Mutating a minibinder against an archaeal ArnR1-like protein

The target is an archaeal ArnR1-like winged helix-turn-helix domain-containing protein, or possibly one domain of it: MSSLVNLMVSDEELASTILHKLVRKRKWGHSHTSFANLSKSAPSHLKGDFKRIAEQLIKERLLISKPTSYGLEVSLNPQKAEKIKQIVRKYFRTAF

The starting design is a helical minibinder of 82 residues: SKKEREIVERMAEKSQEYEKKVSEGIKKKDIDKIRELLKEFKEELSELVEEAKKEGEEFGDFAEALKHIFYAKIVMEVKARL

Here is the predicted structure of the unmutated complex.
């Protein structure tokens, strides 16, 4: 429990970065991207938090997951588009 | 990597430092000082983002997003308290 960085980057903030990246890449519905490629942008000490938050977003149905023979694919849930945009707009006012 | 962690930690430390300075400016209602602090903060974050880009394009993109978040947090605090 020693990383000052973890205290300053909240779960909400990390969730917003994940959703913002997928919105920018236009990954809605059947337009998937590899979770491994998505997590590559996270620095190594935050990759665990990145994975945990992505799993929470899947549980909340903000992300759709699709297991494949080459790993997990994810996309934004179009049925939750308003909630997704609300989360992103909190920190990224120009995302839309 | 160790360099990536150091950069993120420095961004977080600067965010904490400027949050305190801006809070003091808000208490004194010193609008000109607050504007100066916000400009300085954004400049310092931008320098750290440039350092991050030297470590790689993907980490640079993450640092840019983090800059947006840290800057937005302080701006939201100013708007809420003024």
């Amino acid at each position: 429990m020693s990383s000052l960085v973890n205290l300053m980057v909240s779960d909400e903030e990390l969730a917003s970065t994940i959703l913002h990246k997928l919105v920018r890449k236009r990954k809605w519905g059947h337009s998937h991207t590899s979770f491994a490629n998505l997590s590559k942008s996270a620095p190594s000490h935050l990759k665990g938090d990145f994975k945990r938050i992505a799993e929470q977003l899947i549980k909340e149905r903000l992300l759709i997951s699709k297991p494949t023979s080459y790993g997990l694919e994810v996309s934004l849930n179009p049925q939750k588009a308003e909630k997704i945009k609300q989360i992103v707009r909190k920190y990224f006012r120009t995302a839309f | 990597s160790k360099k990536e962690r150091e950069i993120v930690e420095r961004m977080a430390e600067k965010s904490q430092e400027y949050e305190k300075k801006v809070s003091e400016g808000i208490k004194k209602k010193d609008i000109d000082k607050i504007r100066e602090l916000l400009k300085e903060f954004k400049e310092e974050l931008s320098e750290l983002v440039e350092e991050a880009k030297k470590e790689g394009e993907e980490f640079g993109d993450f640092a840019e997003a983090l800059k947006h978040i840290f800057y937005a947090k302080i701006v939201m605090e100013v708007k809420a308290r003024l």

The site on the target includes a loop around Met8 and Val9, a helix bearing Glu13, Thr17 and Lys21, a loop from Pro43 to Leu46, and the aromatic pair Tyr91 and Phe92. The binder faces it with helices 1 and 3. All structures and outcomes here are model predictions, and experiments might tell a different story.

Each mutant is made from the working design, meaning the best binder so far.

1. Problem: Binder Glu58 forms a salt bridge with target Lys21 and touches Ser41, while binder Ile69 rests against target Glu13, Tyr91 and Phe92. Do E58D and I69L undermine what the working design does well? Solution: Yes, severely, the prediction says, and no reliable pose emerges. A shorter acid and a differently branched hydrophobic side chain could each spoil the fit, but their effects cannot be separated.

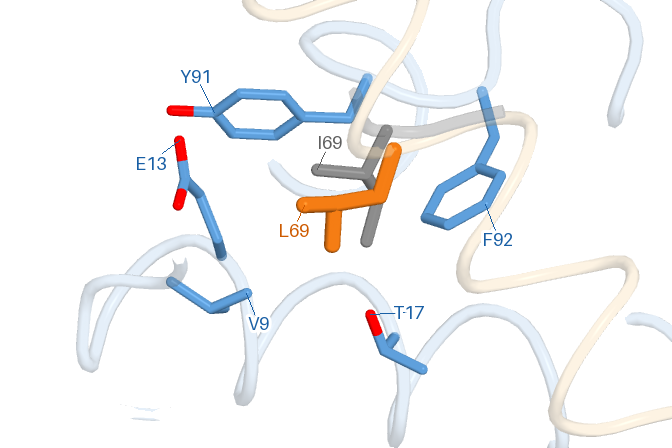
I69L beside target Glu13, Tyr91 and Phe92, with the old side chain gray, the new one orange and target residues blue. The close-ups each come from a single predicted structure, whose polar contacts are dashed; the text counts only contacts that most of the models share.

2. Problem: Lys73, on binder helix 3, lies against target Glu13 and pairs with its charge. Does the binder bind better with K73H? Solution: No, predicted binding is far worse, and the binder's placement becomes uncertain. Histidine is shorter and mostly uncharged, so it probably cannot keep the salt bridge.

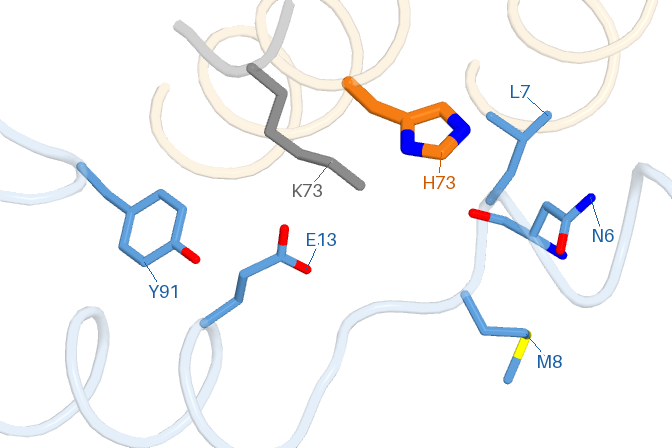
K73H with target Met8, Glu13 and Tyr91.

3. Problem: Binder Glu9 has no steady partner on the target, and binder His68 leans on target Phe92. Is the binder improved by E9K and H68D? Solution: It appears not; modelled binding worsens greatly, with no dependable pose. A carboxylate beside an aromatic ring is a plausible cause, although the pair does not isolate it.

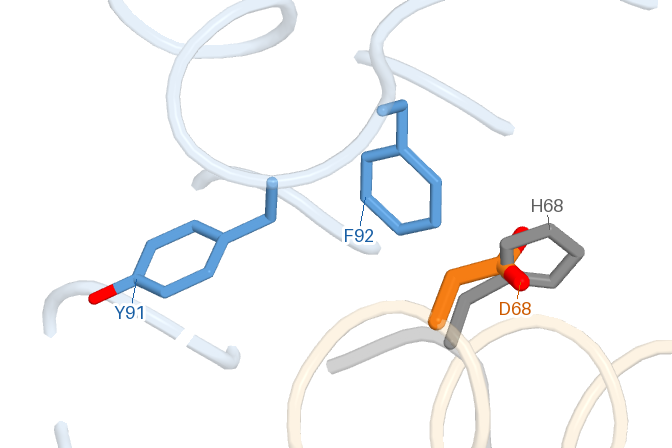
H68D next to target Tyr91 and Phe92.

4. Problem: Arg5, on binder helix 1, lies against target His45. Does R5S undermine the working design? Solution: Yes, it is predicted to bind less well, and its pose is uncertain. Serine may be too short to reach this target loop.

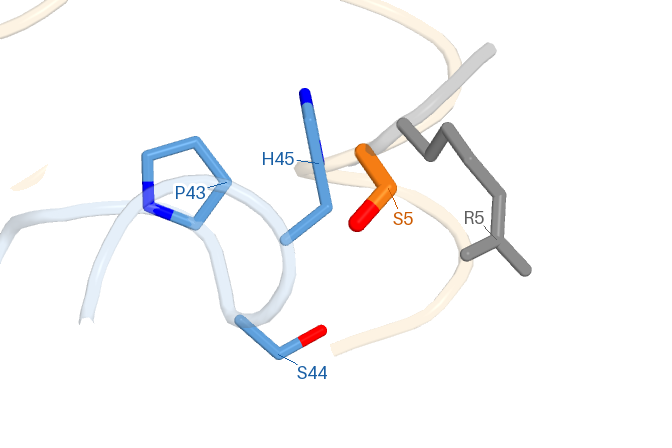
R5S beside target Pro43, Ser44 and His45.

5. Problem: Binder Glu19, on helix 1, makes no lasting target contact, while binder His68 touches target Phe92. Does the binder bind better with E19A and H68Q? Solution: Yes, predicted binding is better, and this becomes the working design. Gln68 still meets Phe92, and Ala19 has no steady partner. Elsewhere, binder Glu4 gains a hydrogen bond to the backbone of target Ser44, and binder Phe62 reaches target Thr17. The binder may sit more snugly, but neither mutation can be credited alone.

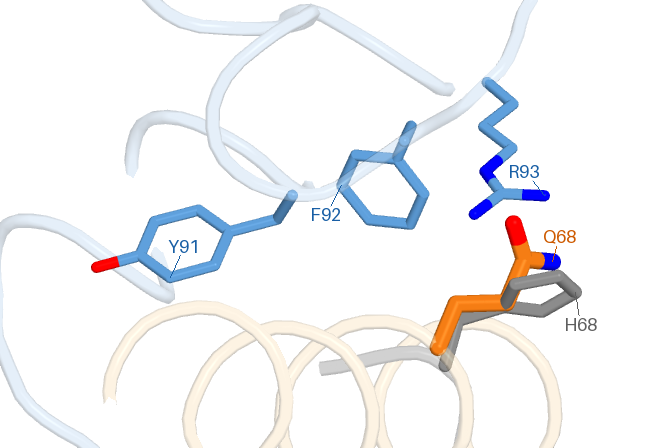
H68Q with target Tyr91, Phe92 and Arg93.

6. Problem: Binder Arg5 contacts target His45, and binder Ile69 sits among target Glu13, Tyr91 and Phe92. Is the binder improved by R5Y and I69N? Solution: It appears not; computed binding falls sharply, and no trustworthy pose remains. Polar asparagine probably suits the two target rings poorly, though the tyrosine could also contribute.

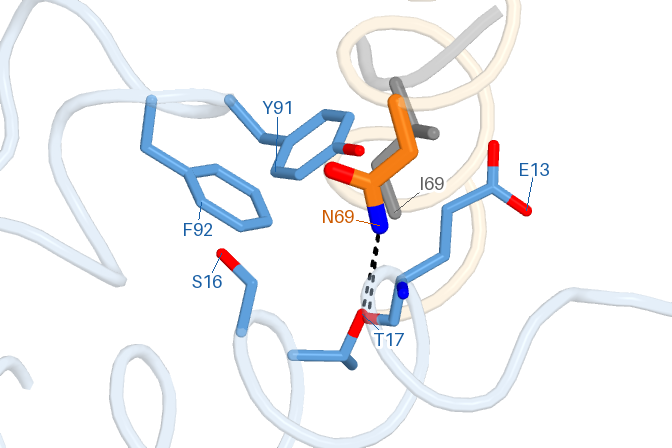
I69N among target Glu13, Thr17, Tyr91 and Phe92.

7. Problem: Ala72, on binder helix 3, rests on target Tyr91. Does A72S undermine the working design? Solution: Yes, predicted binding is weaker. Ser72 forms a hydrogen bond to the Tyr91 backbone in place of the packing contact. That bond may not repay the cost of taking a hydroxyl group out of water.

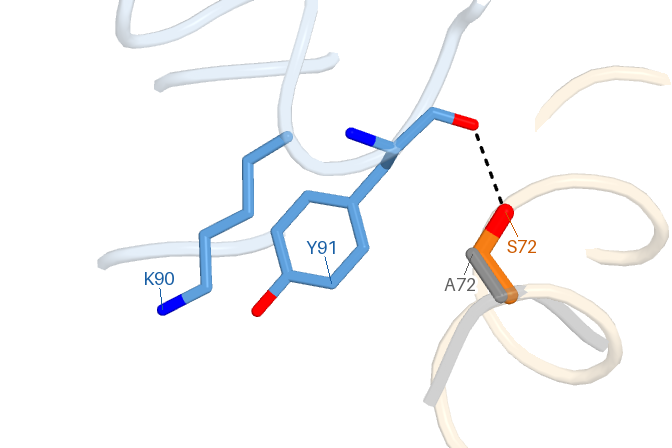
A72S beside target Lys90 and Tyr91.

8. Problem: Binder Arg5 touches target His45, while binder Ala63 has no regular target contact. Does the binder bind better with R5E and A63I? Solution: No, the prediction is about the same, and neither is kept. Glu5 hydrogen-bonds to target Ser44, but binder Ser1 and Glu4 lose their bonds to it, and Glu4 leaves target Pro43. Ile63 finds no partner, while binder Phe70 meets target Val9. The gains and losses may cancel.

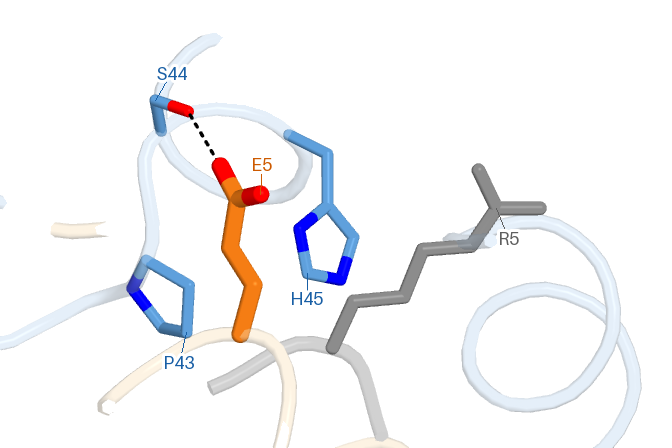
R5E near target Pro43, Ser44 and His45.

9. Problem: Phe70, on binder helix 3, only grazes target Glu13. Is the binder improved by F70R? Solution: It appears so, by a large predicted margin, and this becomes the working design. Arg70 forms a salt bridge with Glu13. Binder Lys73 adds another with target Glu12, binder Glu4 gains a further hydrogen bond to target Ser44, and binder Glu9 settles against target Leu7. A long, positive side chain likely suits this acidic patch much better than a neutral ring.

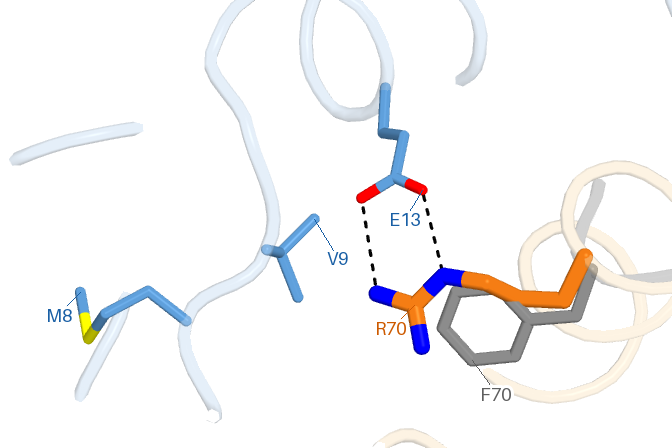
F70R with target Met8, Val9 and Glu13.

10. Problem: Ser1, at the binder's tip, hydrogen-bonds through its backbone to target Ser44. Does S1G undermine the working design? Solution: No, it keeps pace in the prediction, though it is not adopted. Gly1 makes the same bond, which suggests that the side chain matters little.

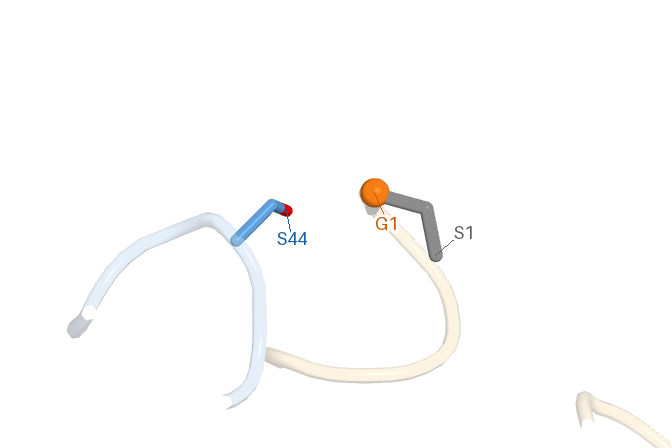
S1G beside target Ser44.

11. Problem: Binder Arg5 lies against target His45, and binder Gln16 now just brushes target Val5 and Asn6. Does the binder bind better with R5E and Q16E? Solution: No, modelled binding is far worse. Glu5 still touches His45, and Glu16 skims target Leu7. Binder Glu4 loses its hydrogen bonds to target Ser44, and binder Glu9 leaves Leu7. Added negative charge may unsettle helix 1. R5E is tolerated in mutant 8, which casts suspicion on Q16E or the combination, but the background differs.

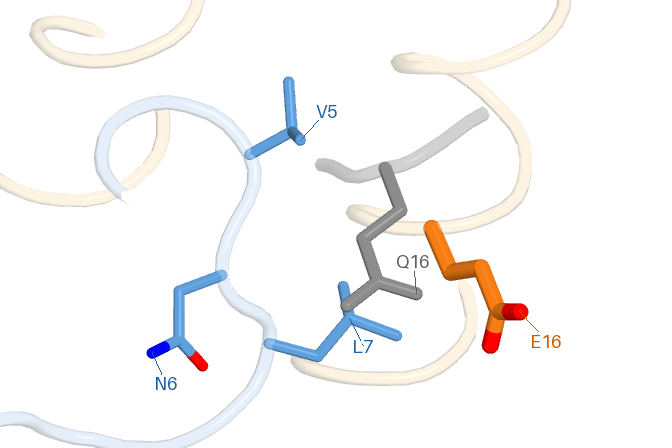
Q16E near target Val5, Asn6 and Leu7.

12. Problem: Binder Ile69 contacts target Glu13, Tyr91 and Phe92, while binder Lys73 bridges to target Glu12 and Glu13 and touches Tyr91. Is the binder improved by I69W and K73V? Solution: It appears not; predicted binding drops steeply, leaving no credible pose. Tryptophan may be too bulky, and valine cannot form salt bridges, so either could be responsible.

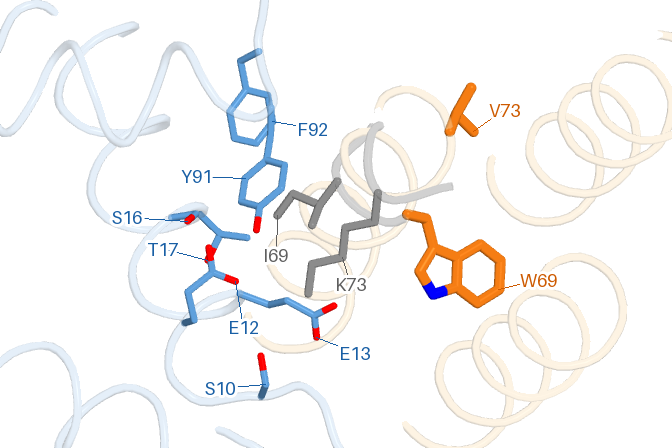
I69W and K73V laid onto the earlier design's pose, with target Glu12, Glu13, Tyr91 and Phe92.

13. Problem: Phe62, on binder helix 3, nestles among target Leu14, Thr17, Ser41 and Pro43. Does F62H undermine the working design? Solution: Yes, the computed loss is large, and the binder cannot be placed with confidence. Histidine is smaller and more polar, so it probably fills this partly hydrophobic hollow poorly.

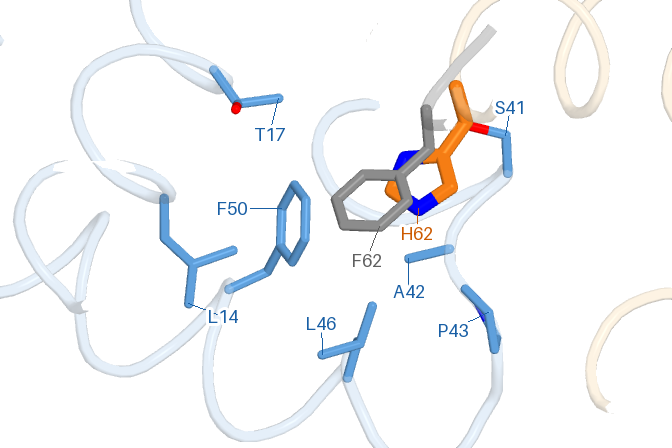
F62H among target Leu14, Thr17, Ser41 and Pro43.

14. Problem: Binder Glu9 now rests on target Leu7, while Ile31, on binder helix 2, has no steady target contact. Does the binder bind better with E9K and I31E? Solution: No, predicted binding is about the same, and the working design stands. Neither new residue holds a contact, so the one with Leu7 seems dispensable. This also makes H68D the likelier cause of the loss in mutant 3.

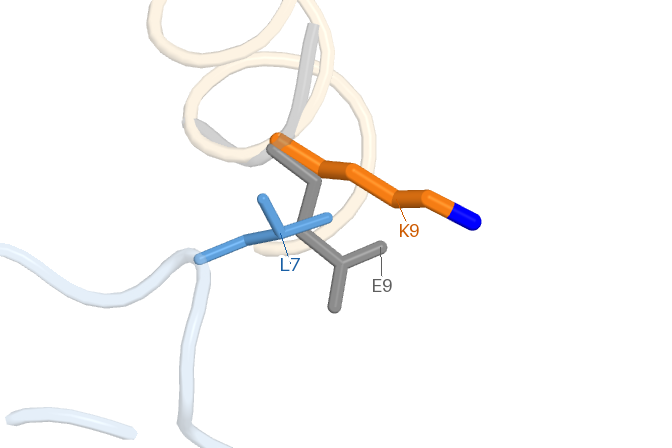
E9K beside target Leu7.

15. Problem: Binder Glu4 touches target Pro43 and hydrogen-bonds to Ser44, while binder Arg70 pairs with target Glu13. Is the binder improved by E4K and R70L? Solution: It appears not; modelled binding is much worse. Lys4 only grazes Pro43, Leu70 meets target Met8, and the pose shifts. Despite some new packing, binder Ser1, Val8 and Glu9 lose their contacts with target Ser44, His45 and Leu7, respectively. Removing polar links from both helices may let the binder slide.

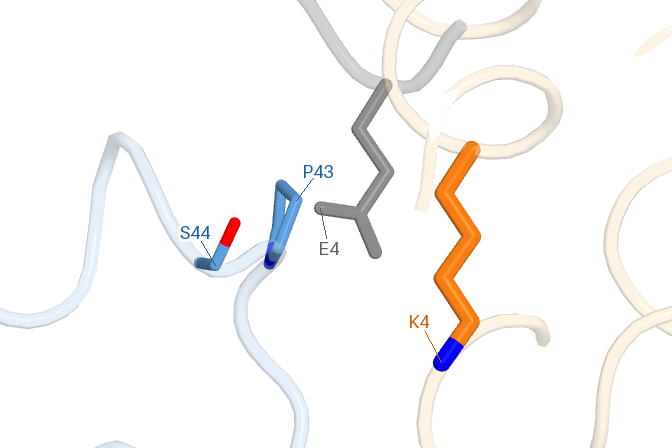
E4K next to target Pro43 and Ser44.

16. Problem: Ala65, on binder helix 3, sits against target Phe92. Does A65V undermine the working design? Solution: Yes, predicted binding suffers badly. Val65 touches target Thr17 as well as Phe92, while binder Phe62 trades Thr17 for target Phe50 and binder Glu9 leaves target Leu7. The branched side chain seems to crowd a tight spot and displace its neighbor.

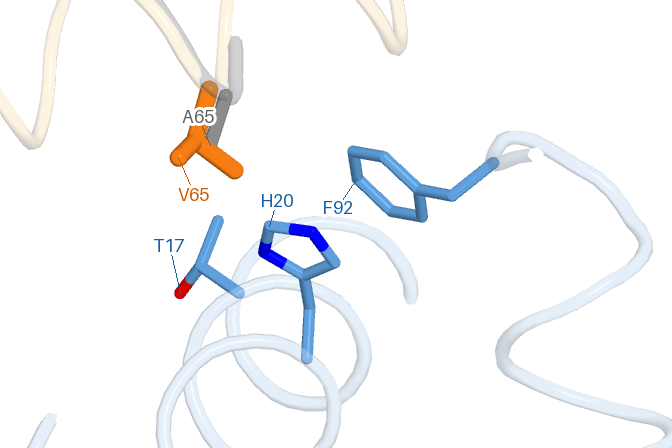
A65V with target Thr17, His20 and Phe92.

17. Problem: Binder Arg70 holds a salt bridge with target Glu13. Does the binder bind better with R70L alone? Solution: No, computed binding is far worse. Leu70 again meets target Met8 and the pose moves. New contacts form, but binder Glu4 lets go of target Pro43 and Ser44. R70L could therefore account for mutant 15 without E4K. With both leucine and phenylalanine far behind arginine, the salt bridge likely helps position the whole binder.

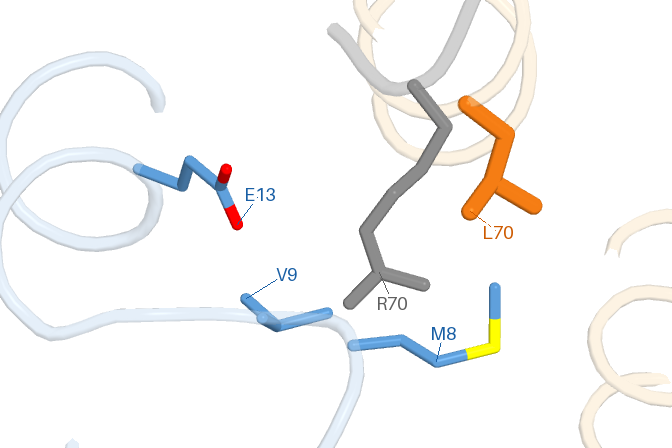
R70L beside target Met8, Val9 and Glu13.

18. Problem: Binder Arg5 touches target His45, while binder Glu58 pairs with target Lys21 and lies against Lys40 and Ser41. Is the binder improved by R5Y and E58H? Solution: It appears not; the prediction hardly changes, and neither is kept. Tyr5 spreads across target Met1, Val5, Met8 and His45, while His58 retains only Lys40. The wider packing may offset the lost salt bridge, or that bridge may matter little. Tolerance at these positions hints that replacing binder Ile69 is the main trouble in mutants 1 and 6.

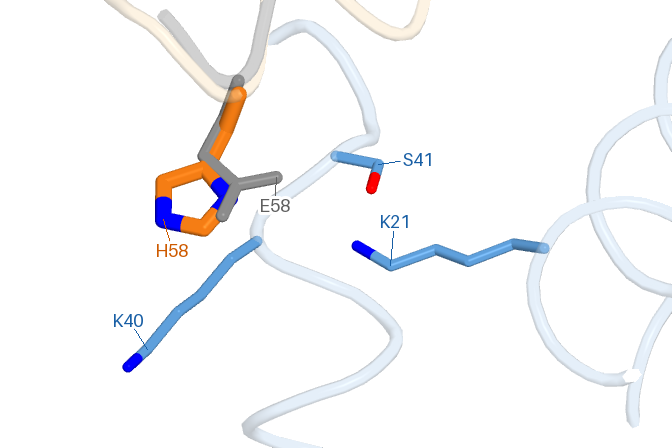
E58H with target Lys21, Lys40 and Ser41.

The best design overall is mutant 9, which carries E19A, H68Q and F70R. Its modelled interface is confident, and it is predicted to bind far better than the start: SKKEREIVERMAEKSQEYAKKVSEGIKKKDIDKIRELLKEFKEELSELVEEAKKEGEEFGDFAEALKQIRYAKIVMEVKARL

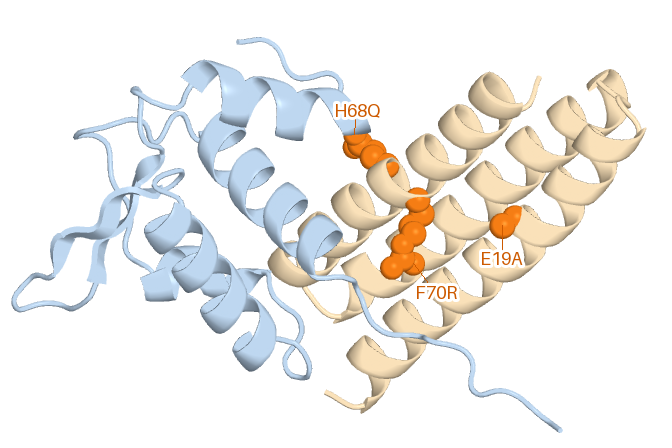
The final complex, with the target pale blue, the binder pale orange and the side chains from E19A, H68Q and F70R as orange spheres.

The predictions favor a binder whose helix 3 brings long, positive side chains to target Glu12 and Glu13. Single mutations support both binder Arg70 and Lys73: phenylalanine or leucine at 70 and histidine at 73 all fare far worse.

Beside those charges, they favor closely fitted nonpolar packing. That means binder Phe62 between target Leu14 and Pro43, and small alanines at binder positions 65 and 72 against target Phe92 and Tyr91. Binder Ile69 also looks worth keeping, although it is never changed alone. Glutamine is a reasonable choice at binder position 68, where aspartate is suspect, but both are seen only in paired mutations.

On binder helix 1, the favored pose has Glu4 hydrogen-bonded to target Ser44 and a side chain larger than serine at position 5. Binder positions 1, 9, 31, 58 and 63 show some room for change. The predictions argue against extra bulk at 65, polar replacements at 62 or 72, and acids at 5 and 16 together. As A72S and A65V illustrate, gaining a contact need not improve predicted binding when the existing fit is disturbed.